# Fitting an antibody to a bacterial RidA family protein

This site on a bacterial RidA family protein poses a mixed chemical problem. Its helices and loops set acidic and basic side chains beside tyrosines and small alanines, so a binder has to cover nonpolar surface without leaving buried charges unpaired.

Target sequence: MQQRIPVITPEAPAAIGPYSQAVRTDSFLFTSGIIPIDIQTGGISEGSIEEHAHLVFRYLSAVAEAAGTCLARAVKVTIFLTDIAHFQQVNAVYTQYFNEPYPARTALQVAALPKGAMIEVEAVILL

Starting antibody Fv: VH: QVQLQQSGPRLVRPSQTLSLTCAISGDSITRRGAAWSWIRQSPSRGLEWLGRTHYFGEWVNKYAVSVESRITVNPDTSRNQFTLQLNSVTPEDTALYYCARSSRTVRKWFVIDYWGQGTLVTVSS VL: QSALTQPASVSGSPGQSITISCTGTSSDVKGIIYVHWYQQHPDKAPKVLLYEGKKRASGVSSRFSGSKSGNTASLTISGLQAEDQADYHCQSLGPGQRLVFGGGTKLTVL

The two are predicted to dock like this:
Amino acid sequence: MQQRIPVITPEAPAAIGPYSQAVRTDSFLFTSGIIPIDIQTGGISEGSIEEHAHLVFRYLSAVAEAAGTCLARAVKVTIFLTDIAHFQQVNAVYTQYFNEPYPARTALQVAALPKGAMIEVEAVILL
Amino acid sequence: QVQLQQSGPRLVRPSQTLSLTCAISGDSITRRGAAWSWIRQSPSRGLEWLGRTHYFGEWVNKYAVSVESRITVNPDTSRNQFTLQLNSVTPEDTALYYCARSSRTVRKWFVIDYWGQGTLVTVSS
Amino acid sequence: QSALTQPASVSGSPGQSITISCTGTSSDVKGIIYVHWYQQHPDKAPKVLLYEGKKRASGVSSRFSGSKSGNTASLTISGLQAEDQADYHCQSLGPGQRLVFGGGTKLTVL
Repeated sequence: MQQRIPVITPEAPAAIGPYSQAVRTDSFLFTSGIIPIDIQTGGISEGSIEEHAHLVFRYLSAVAEAAGTCLARAVKVTIFLTDIAHFQQVNAVYTQYFNEPYPARTALQVAALPKGAMIEVEAVILL
Repeated sequence: QVQLQQSGPRLVRPSQTLSLTCAISGDSITRRGAAWSWIRQSPSRGLEWLGRTHYFGEWVNKYAVSVESRITVNPDTSRNQFTLQLNSVTPEDTALYYCARSSRTVRKWFVIDYWGQGTLVTVSS
Repeated sequence: QSALTQPASVSGSPGQSITISCTGTSSDVKGIIYVHWYQQHPDKAPKVLLYEGKKRASGVSSRFSGSKSGNTASLTISGLQAEDQADYHCQSLGPGQRLVFGGGTKLTVL
């Protein structure tokens, strides 16, 4: 029987509902979608789309490391934006957190994100 | 108080391996949220990050592209220290070498908060 | 070649304000400059001065402040003092979480 083990870290936004920050299996870590929450206030952090992307990728890194892996082992990344025109700016930040071989990636525009966020990112990461 | 104490030879011949040691006191090499780096400084290149190791269930290494074929950073948990090995050195590797601790926490993302005293290594015949 | 560009030198007189720039190149760090600043006196190791662009490390005077505009981060030193004469380095991340430094700026207090 394959286990499903929740991952918890204080270095990323806490789960405030019926979800985990991430769930690990035998081979893969599945993260929740992460939005740029200021952990101190519980609201969306102030800043530009680039600052929000930095924050989200740092939170993803913290979650991966809590699970015993790292962003370099990501196999799939999904980027949700409320405005696809931001994609080039997000991509410039993205290159600072990933390198060859790059994970598979989807980027798309959505009507809205929780708390009015401009960006949400989820990842699937090898263990 | 965290302190990083470096040791190792100051003269290395071309084609040999440069080996330096950094002993850590006041902290653990396995401390969560820390990474342990080697950085060098020369008049022509300024400060140059070479690589790091950090512990998170296992040791994770990252190296600068310019040296990645020649560098190894080795942790030693029992002695609470880490080493630099740089193979096949040339005179261009002459520099002042520092070990350093950097933060991996979200709020201090790769801030270097402690530095060793520095070791000037000369590579010459 | 550094992905972060700093002026090689700057100078000022005691009591003046000076600014040291750190500009990201378009290929490696373009998008946002999120730098840390280090002060290095002669024959000493660097020490962190500012992190995350503007947060002062413990014990750092409020005379040191940081800002950014576009691809350029700036360190401003107000009320310049003789002890501020040092080398100043900016540092950020490049691709793959590899650390990058600017070329360094020598500050001379006249």

All structures and outcomes here come from computer prediction, and nothing was measured in a lab. Numbering runs sequentially along each chain. Binder residues are marked VH or VL, and unmarked residues belong to the target. Each round mutates the reference, the best design so far, and is compared with it.

## 1. VL L93R

What happens when arginine replaces VL Leu93, a CDR-L3 residue that grazes Gln96?

The mutation is computed to be unfavorable and is dropped. No reliable binding pose emerges, so a poorly tolerated positive charge is only a possible explanation.

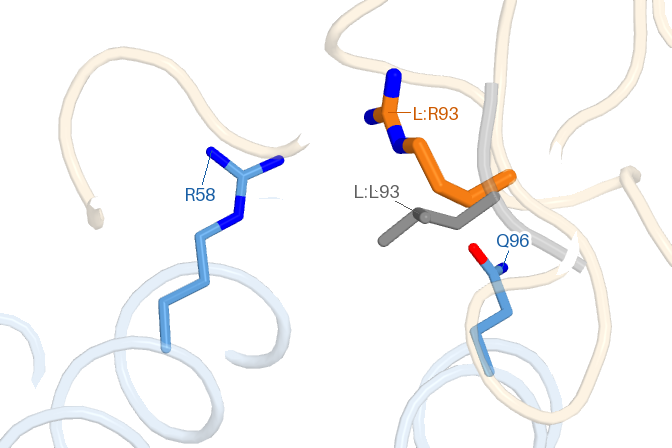
VL L93R near Arg58 and Gln96, with the old side chain gray, the new one orange and target residues blue. These views use one predicted model apiece and draw its polar contacts as dashes; the text counts only contacts that most of the models share.

## 2. VL E52T

VL Glu52 in CDR-L2 forms a salt bridge with Arg58. How does threonine fare here?

It comes out far behind in the prediction, and the reference stands. The complex cannot be modelled with confidence, probably because short, neutral threonine cannot replace the charge pair.

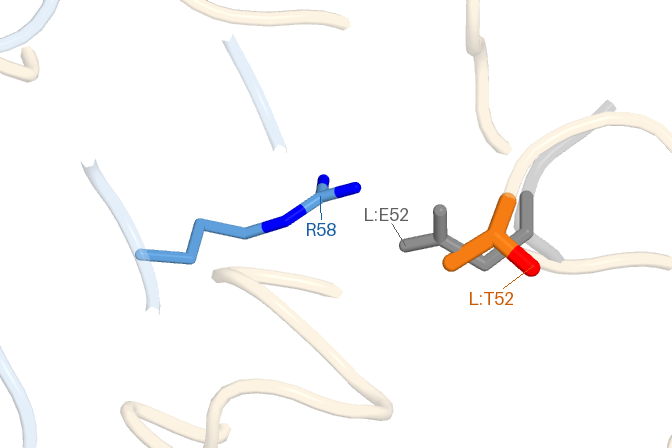
VL E52T beside Arg58.

## 3. VH G33Y and R107K

VH Gly33 in CDR-H1 has no consistent contact, and VH Arg107 in CDR-H3 brushes Gln40. What do tyrosine and lysine, respectively, do in their places?

The pair is computed to be favorable and enters the reference. VH Tyr33 lightly touches Glu11 and Glu65, while VH Lys107 still brushes Gln40. Neither mutation can be credited alone.

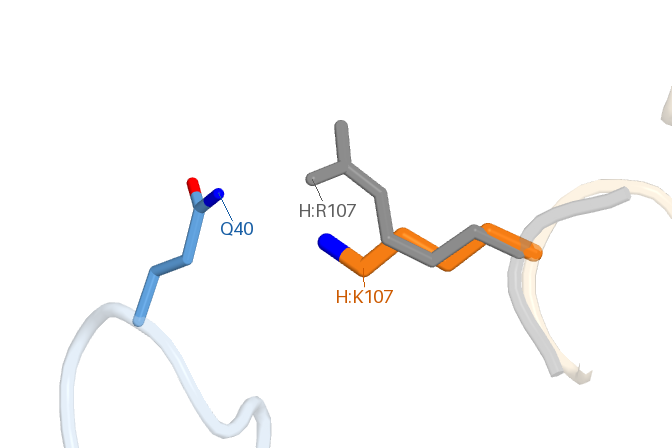
VH R107K beside Gln40.

## 4. VH Y33N

What if VH Tyr33, in light contact with Glu11 and Glu65, becomes asparagine?

The prediction is about level, so tyrosine stays. Asparagine finds no lasting partner, while VL Ile32 gains contact with Gln96. The aromatic ring seems to contribute little in this background.

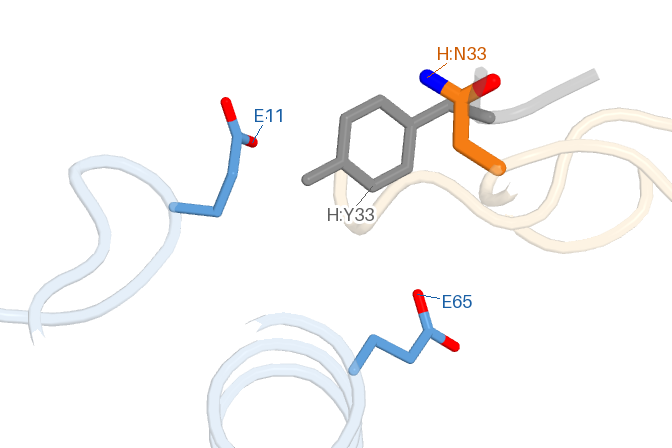
VH Y33N with Glu11 and Glu65.

## 5. VL L93N

How does asparagine compare with VL Leu93 at the fringe of Gln96?

The two come out about even, and leucine remains. Asparagine also grazes Gln96, and VL Gln97 adds a hydrogen bond to the Tyr97 backbone. This position apparently does not require a hydrophobic side chain.

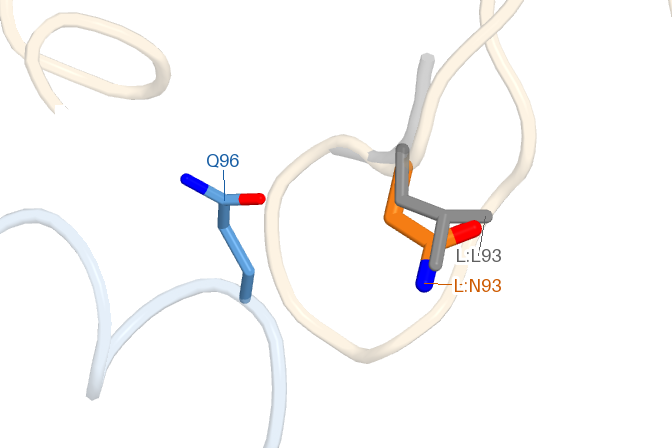
VL L93N beside Gln96.

## 6. VH F56W and VL G31M

VH Phe56 in CDR-H2 rests against Glu65 and Gly68, while VL Gly31 in CDR-L1 skims Glu50 and Ala92. What follows from enlarging them to tryptophan and methionine?

Together they are computed to be neutral, and neither is kept. VH Trp56 covers Gly68, Thr69, Cys70 and Arg73, and VL Met31 lies against Glu50 and Ala92. More contact need not mean better predicted binding.

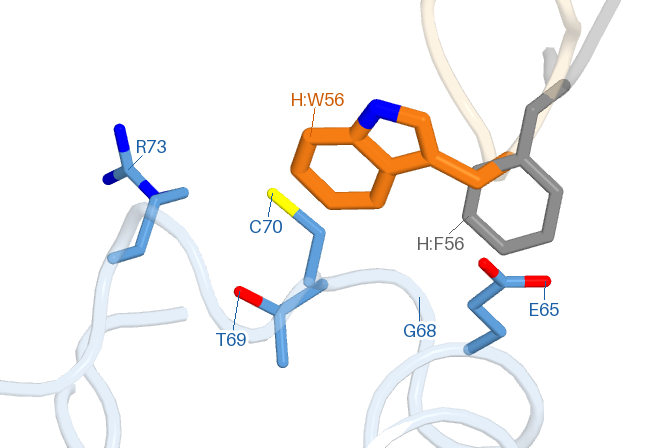
VH F56W with Glu65, Gly68, Thr69, Cys70 and Arg73.

## 7. VL I32G

VL Ile32 in CDR-L1 leans on Glu50. What does removing its side chain do?

Little changes in the prediction, and isoleucine is retained. Glycine only skims Glu50 and His54, suggesting that the original packing matters little.

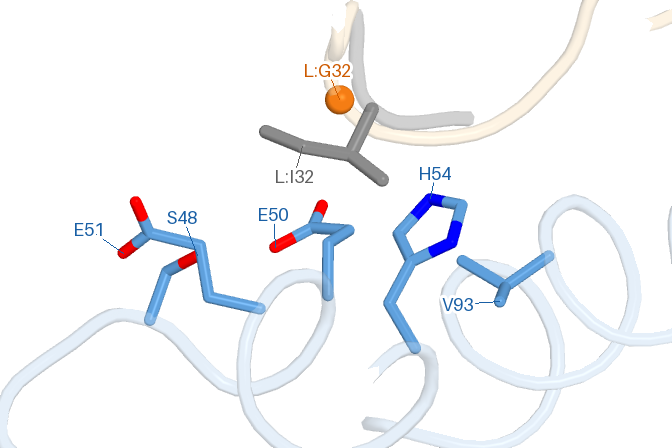
VL I32G with Ser48, Glu50, Glu51, His54 and Val93.

## 8. VH V106P

VH Val106 in CDR-H3 sits against Arg58 and Tyr59, and its backbone hydrogen bonds to Arg58. How does proline compare?

Proline comes out ahead in the prediction and joins the reference. It contacts Arg58, Tyr59 and now Ala62. VH Tyr33 settles against Ala62 and gains hydrogen bonds to Thr9 and the Ala62 backbone, although VH Phe56 loses Glu65. Proline restricts backbone motion, which may hold the loop in a shape that also seats its neighbors.

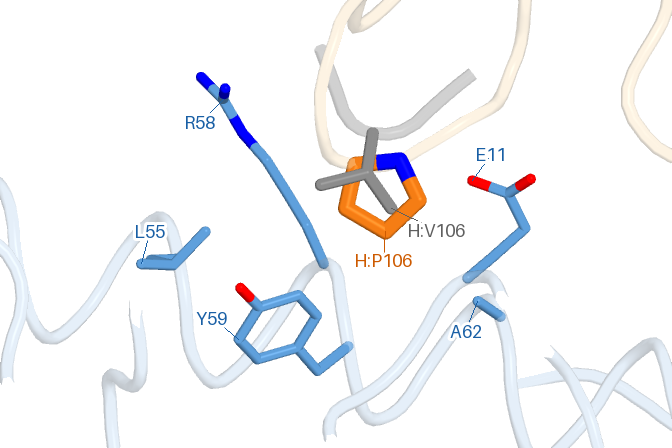
VH V106P with Glu11, Leu55, Arg58, Tyr59 and Ala62.

## 9. VL Y34F

VL Tyr34 in CDR-L1 lies against Glu51 and His54. What happens without its hydroxyl?

The mutation is computed to be favorable and is carried forward. Phenylalanine lightly touches Arg58, and VH Phe56 regains Glu65. The hydroxyl may have been costly to bury, though the contacts give no clear explanation.

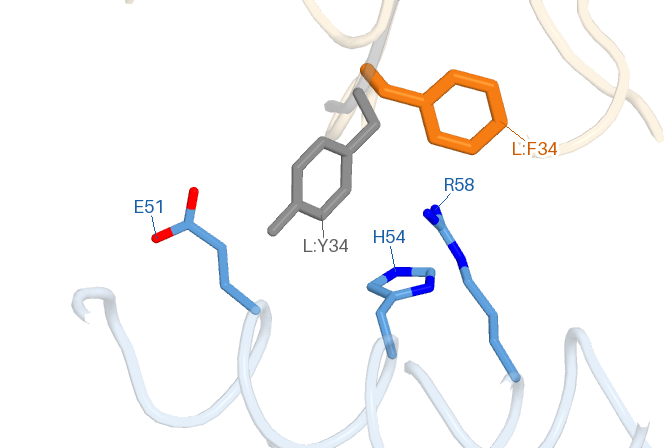
VL Y34F with Glu51, His54 and Arg58.

## 10. VH Y33V

VH Tyr33 now contacts Glu11, Ala62 and Glu65 and hydrogen bonds to Thr9 and the Ala62 backbone. What does valine do here?

The prediction puts it far behind, so tyrosine stays. No dependable pose is found. Valine probably lacks the reach for that packing, and its side chain cannot form hydrogen bonds.

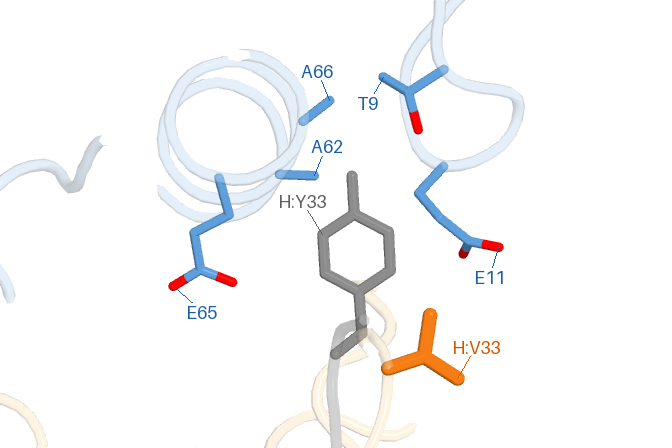
VH Y33V with Thr9, Glu11, Ala62, Glu65 and Ala66.

## 11. VH T105L

What if VH Thr105, which rests on Glu11 from CDR-H3, becomes leucine?

This is computed to be strongly unfavorable, and the reference is unchanged. Leucine still meets Glu11, but VH Tyr33 loses its hydrogen bond to Thr9. The larger, nonpolar side chain may disturb this polar corner.

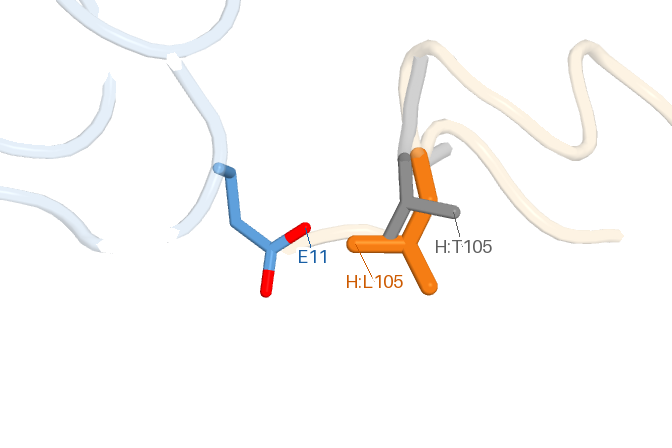
VH T105L beside Glu11.

## 12. VH P106K

VH Pro106 nestles among Glu11, Arg58, Tyr59 and Ala62, with a backbone hydrogen bond to Arg58. How does lysine fare?

It comes out far behind in the prediction and is discarded. The antibody cannot be placed reliably. Lysine plausibly loosens the loop while bringing bulk and positive charge close to Arg58.

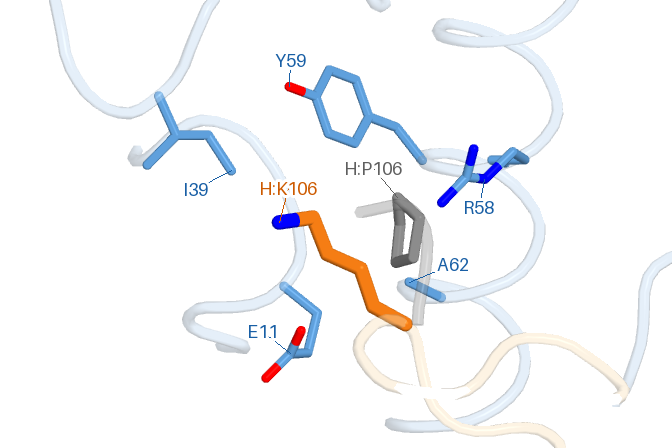
VH P106K with Glu11, Ile39, Arg58, Tyr59 and Ala62.

## 13. VH F56V

VH Phe56 now spans Glu65, Gly68, Thr69 and Cys70. What is the effect of shrinking it to valine?

Valine is computed to be favorable, giving a new reference. It retains only Glu65 and Cys70. A compact side chain may fit more easily here, but the contacts alone do not explain the gain.

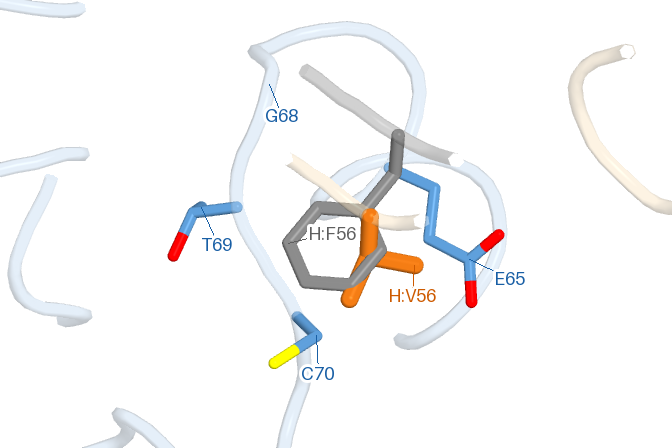
VH F56V with Glu65, Gly68, Thr69 and Cys70.

## 14. VH Y33F

What happens when phenylalanine replaces VH Tyr33, the hydrogen bond partner of Thr9 and the Ala62 backbone?

The variant comes out behind in the prediction and is set aside. The ring still meets Glu11, Ala62 and Glu65, but both hydrogen bonds disappear. New contacts from VH Trp109 to Ser61 and VL Ile33 to Glu50 do not compensate. The hydroxyl seems to matter once it has partners, which it lacks in round 4.

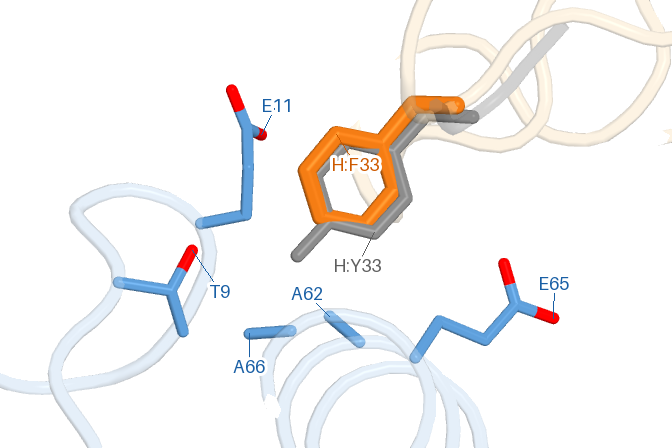
VH Y33F with Thr9, Glu11, Ala62, Glu65 and Ala66.

## 15. VL L93F

VL Leu93 has no persistent target contact in this reference. Does phenylalanine change the picture?

It is computed to be about neutral, and leucine stays. The ring grazes Gln96, while VL Gln97 loses its hydrogen bond there. VH Val56 trades Cys70 for Thr69, VH Glu58 forms a salt bridge with Arg73, and VH Trp109 meets Ser61. These shifts may offset one another.

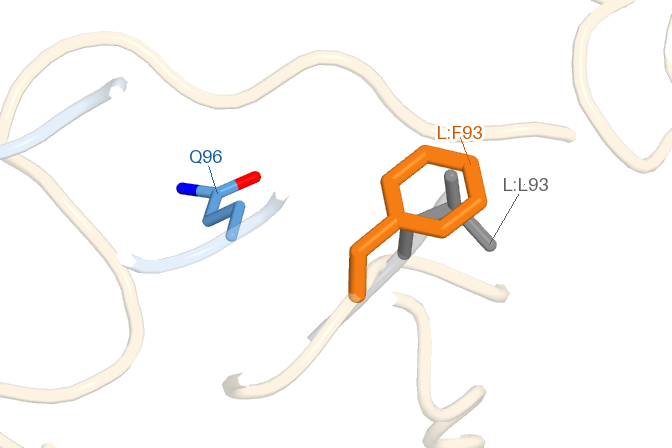
VL L93F beside Gln96.

## 16. VL Q97E

VL Gln97 in CDR-L3 hydrogen bonds to the Gln96 backbone. What if it becomes glutamate?

The variant comes out level in the prediction and is not adopted. Glutamate bonds to Gln96 backbone to backbone, which may explain the tolerance. Elsewhere, VH Val56 meets Thr69, VH Glu58 pairs with Arg73, and VH Arg104 lies against Glu65.

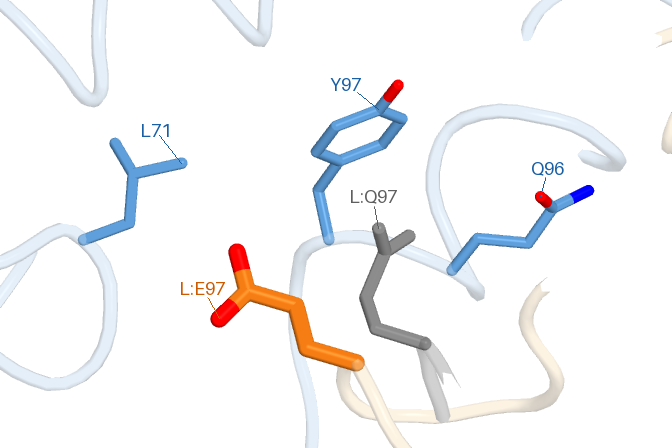
VL Q97E with Leu71, Gln96 and Tyr97.

## 17. VL K30S

VL Lys30 in CDR-L1 has no regular partner on the target. How does serine compare?

The computed result is essentially unchanged, so lysine remains. Serine hydrogen bonds to Gln96, but such a bond may merely replace one to water.

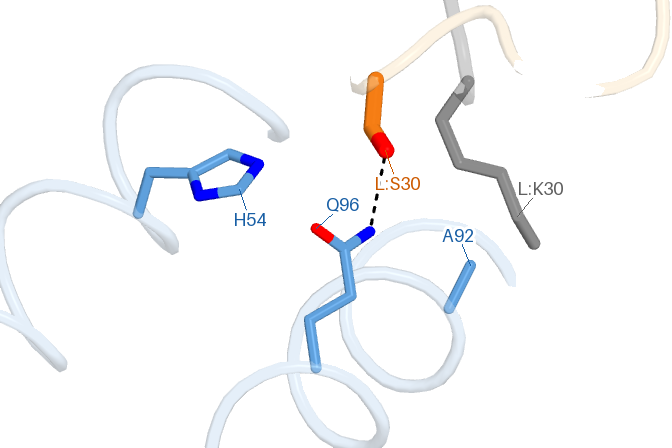
VL K30S with His54, Ala92 and Gln96.

## The resulting design and what this target wants

The best design is the reference from round 13, which comes out far ahead of the start and has a confidently predicted interface. It carries VH G33Y, F56V, V106P and R107K, plus VL Y34F.

Final sequence: VH: QVQLQQSGPRLVRPSQTLSLTCAISGDSITRRYAAWSWIRQSPSRGLEWLGRTHYVGEWVNKYAVSVESRITVNPDTSRNQFTLQLNSVTPEDTALYYCARSSRTPKKWFVIDYWGQGTLVTVSS VL: QSALTQPASVSGSPGQSITISCTGTSSDVKGIIFVHWYQQHPDKAPKVLLYEGKKRASGVSSRFSGSKSGNTASLTISGLQAEDQADYHCQSLGPGQRLVFGGGTKLTVL

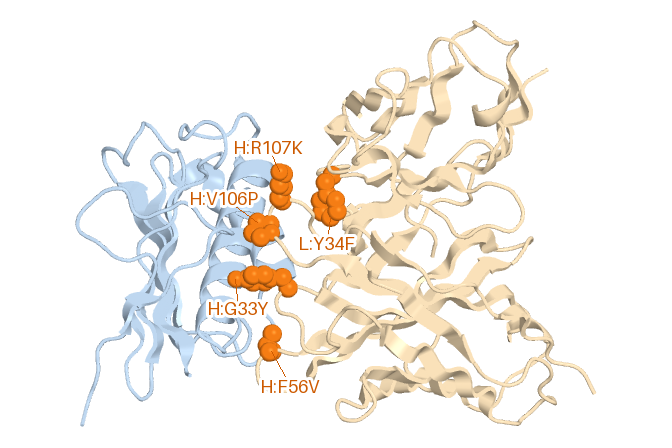
The final complex, with the target pale blue, the binder pale orange and side chains that differ from the start as orange spheres.

The predictions favor a binder built around the helix bearing Arg58, Tyr59 and Ala62. That means an acidic side chain at VL 52 to pair with Arg58, proline at VH 106 against the helix, and small, polar threonine at VH 105 beside Glu11. With that proline in place, VH 33 does best as tyrosine, supplying both ring packing and hydrogen bonds to Thr9 and Ala62. Compact valine is preferred at VH 56, and phenylalanine over tyrosine at VL 34.

The modelled interface also includes salt bridges from VH Arg104 to Glu65 and VL Lys68 to Glu51, with VH Trp109 against Arg58 and Tyr97, although no round tests these residues.

The predictions argue against losing the charge at VL 52 or the hydroxyl at VH 33, placing leucine at VH 105, or introducing long, positive side chains at VH 106 or VL 93. Extra contacts around Glu50 and Gln96 bring no clear computed benefit.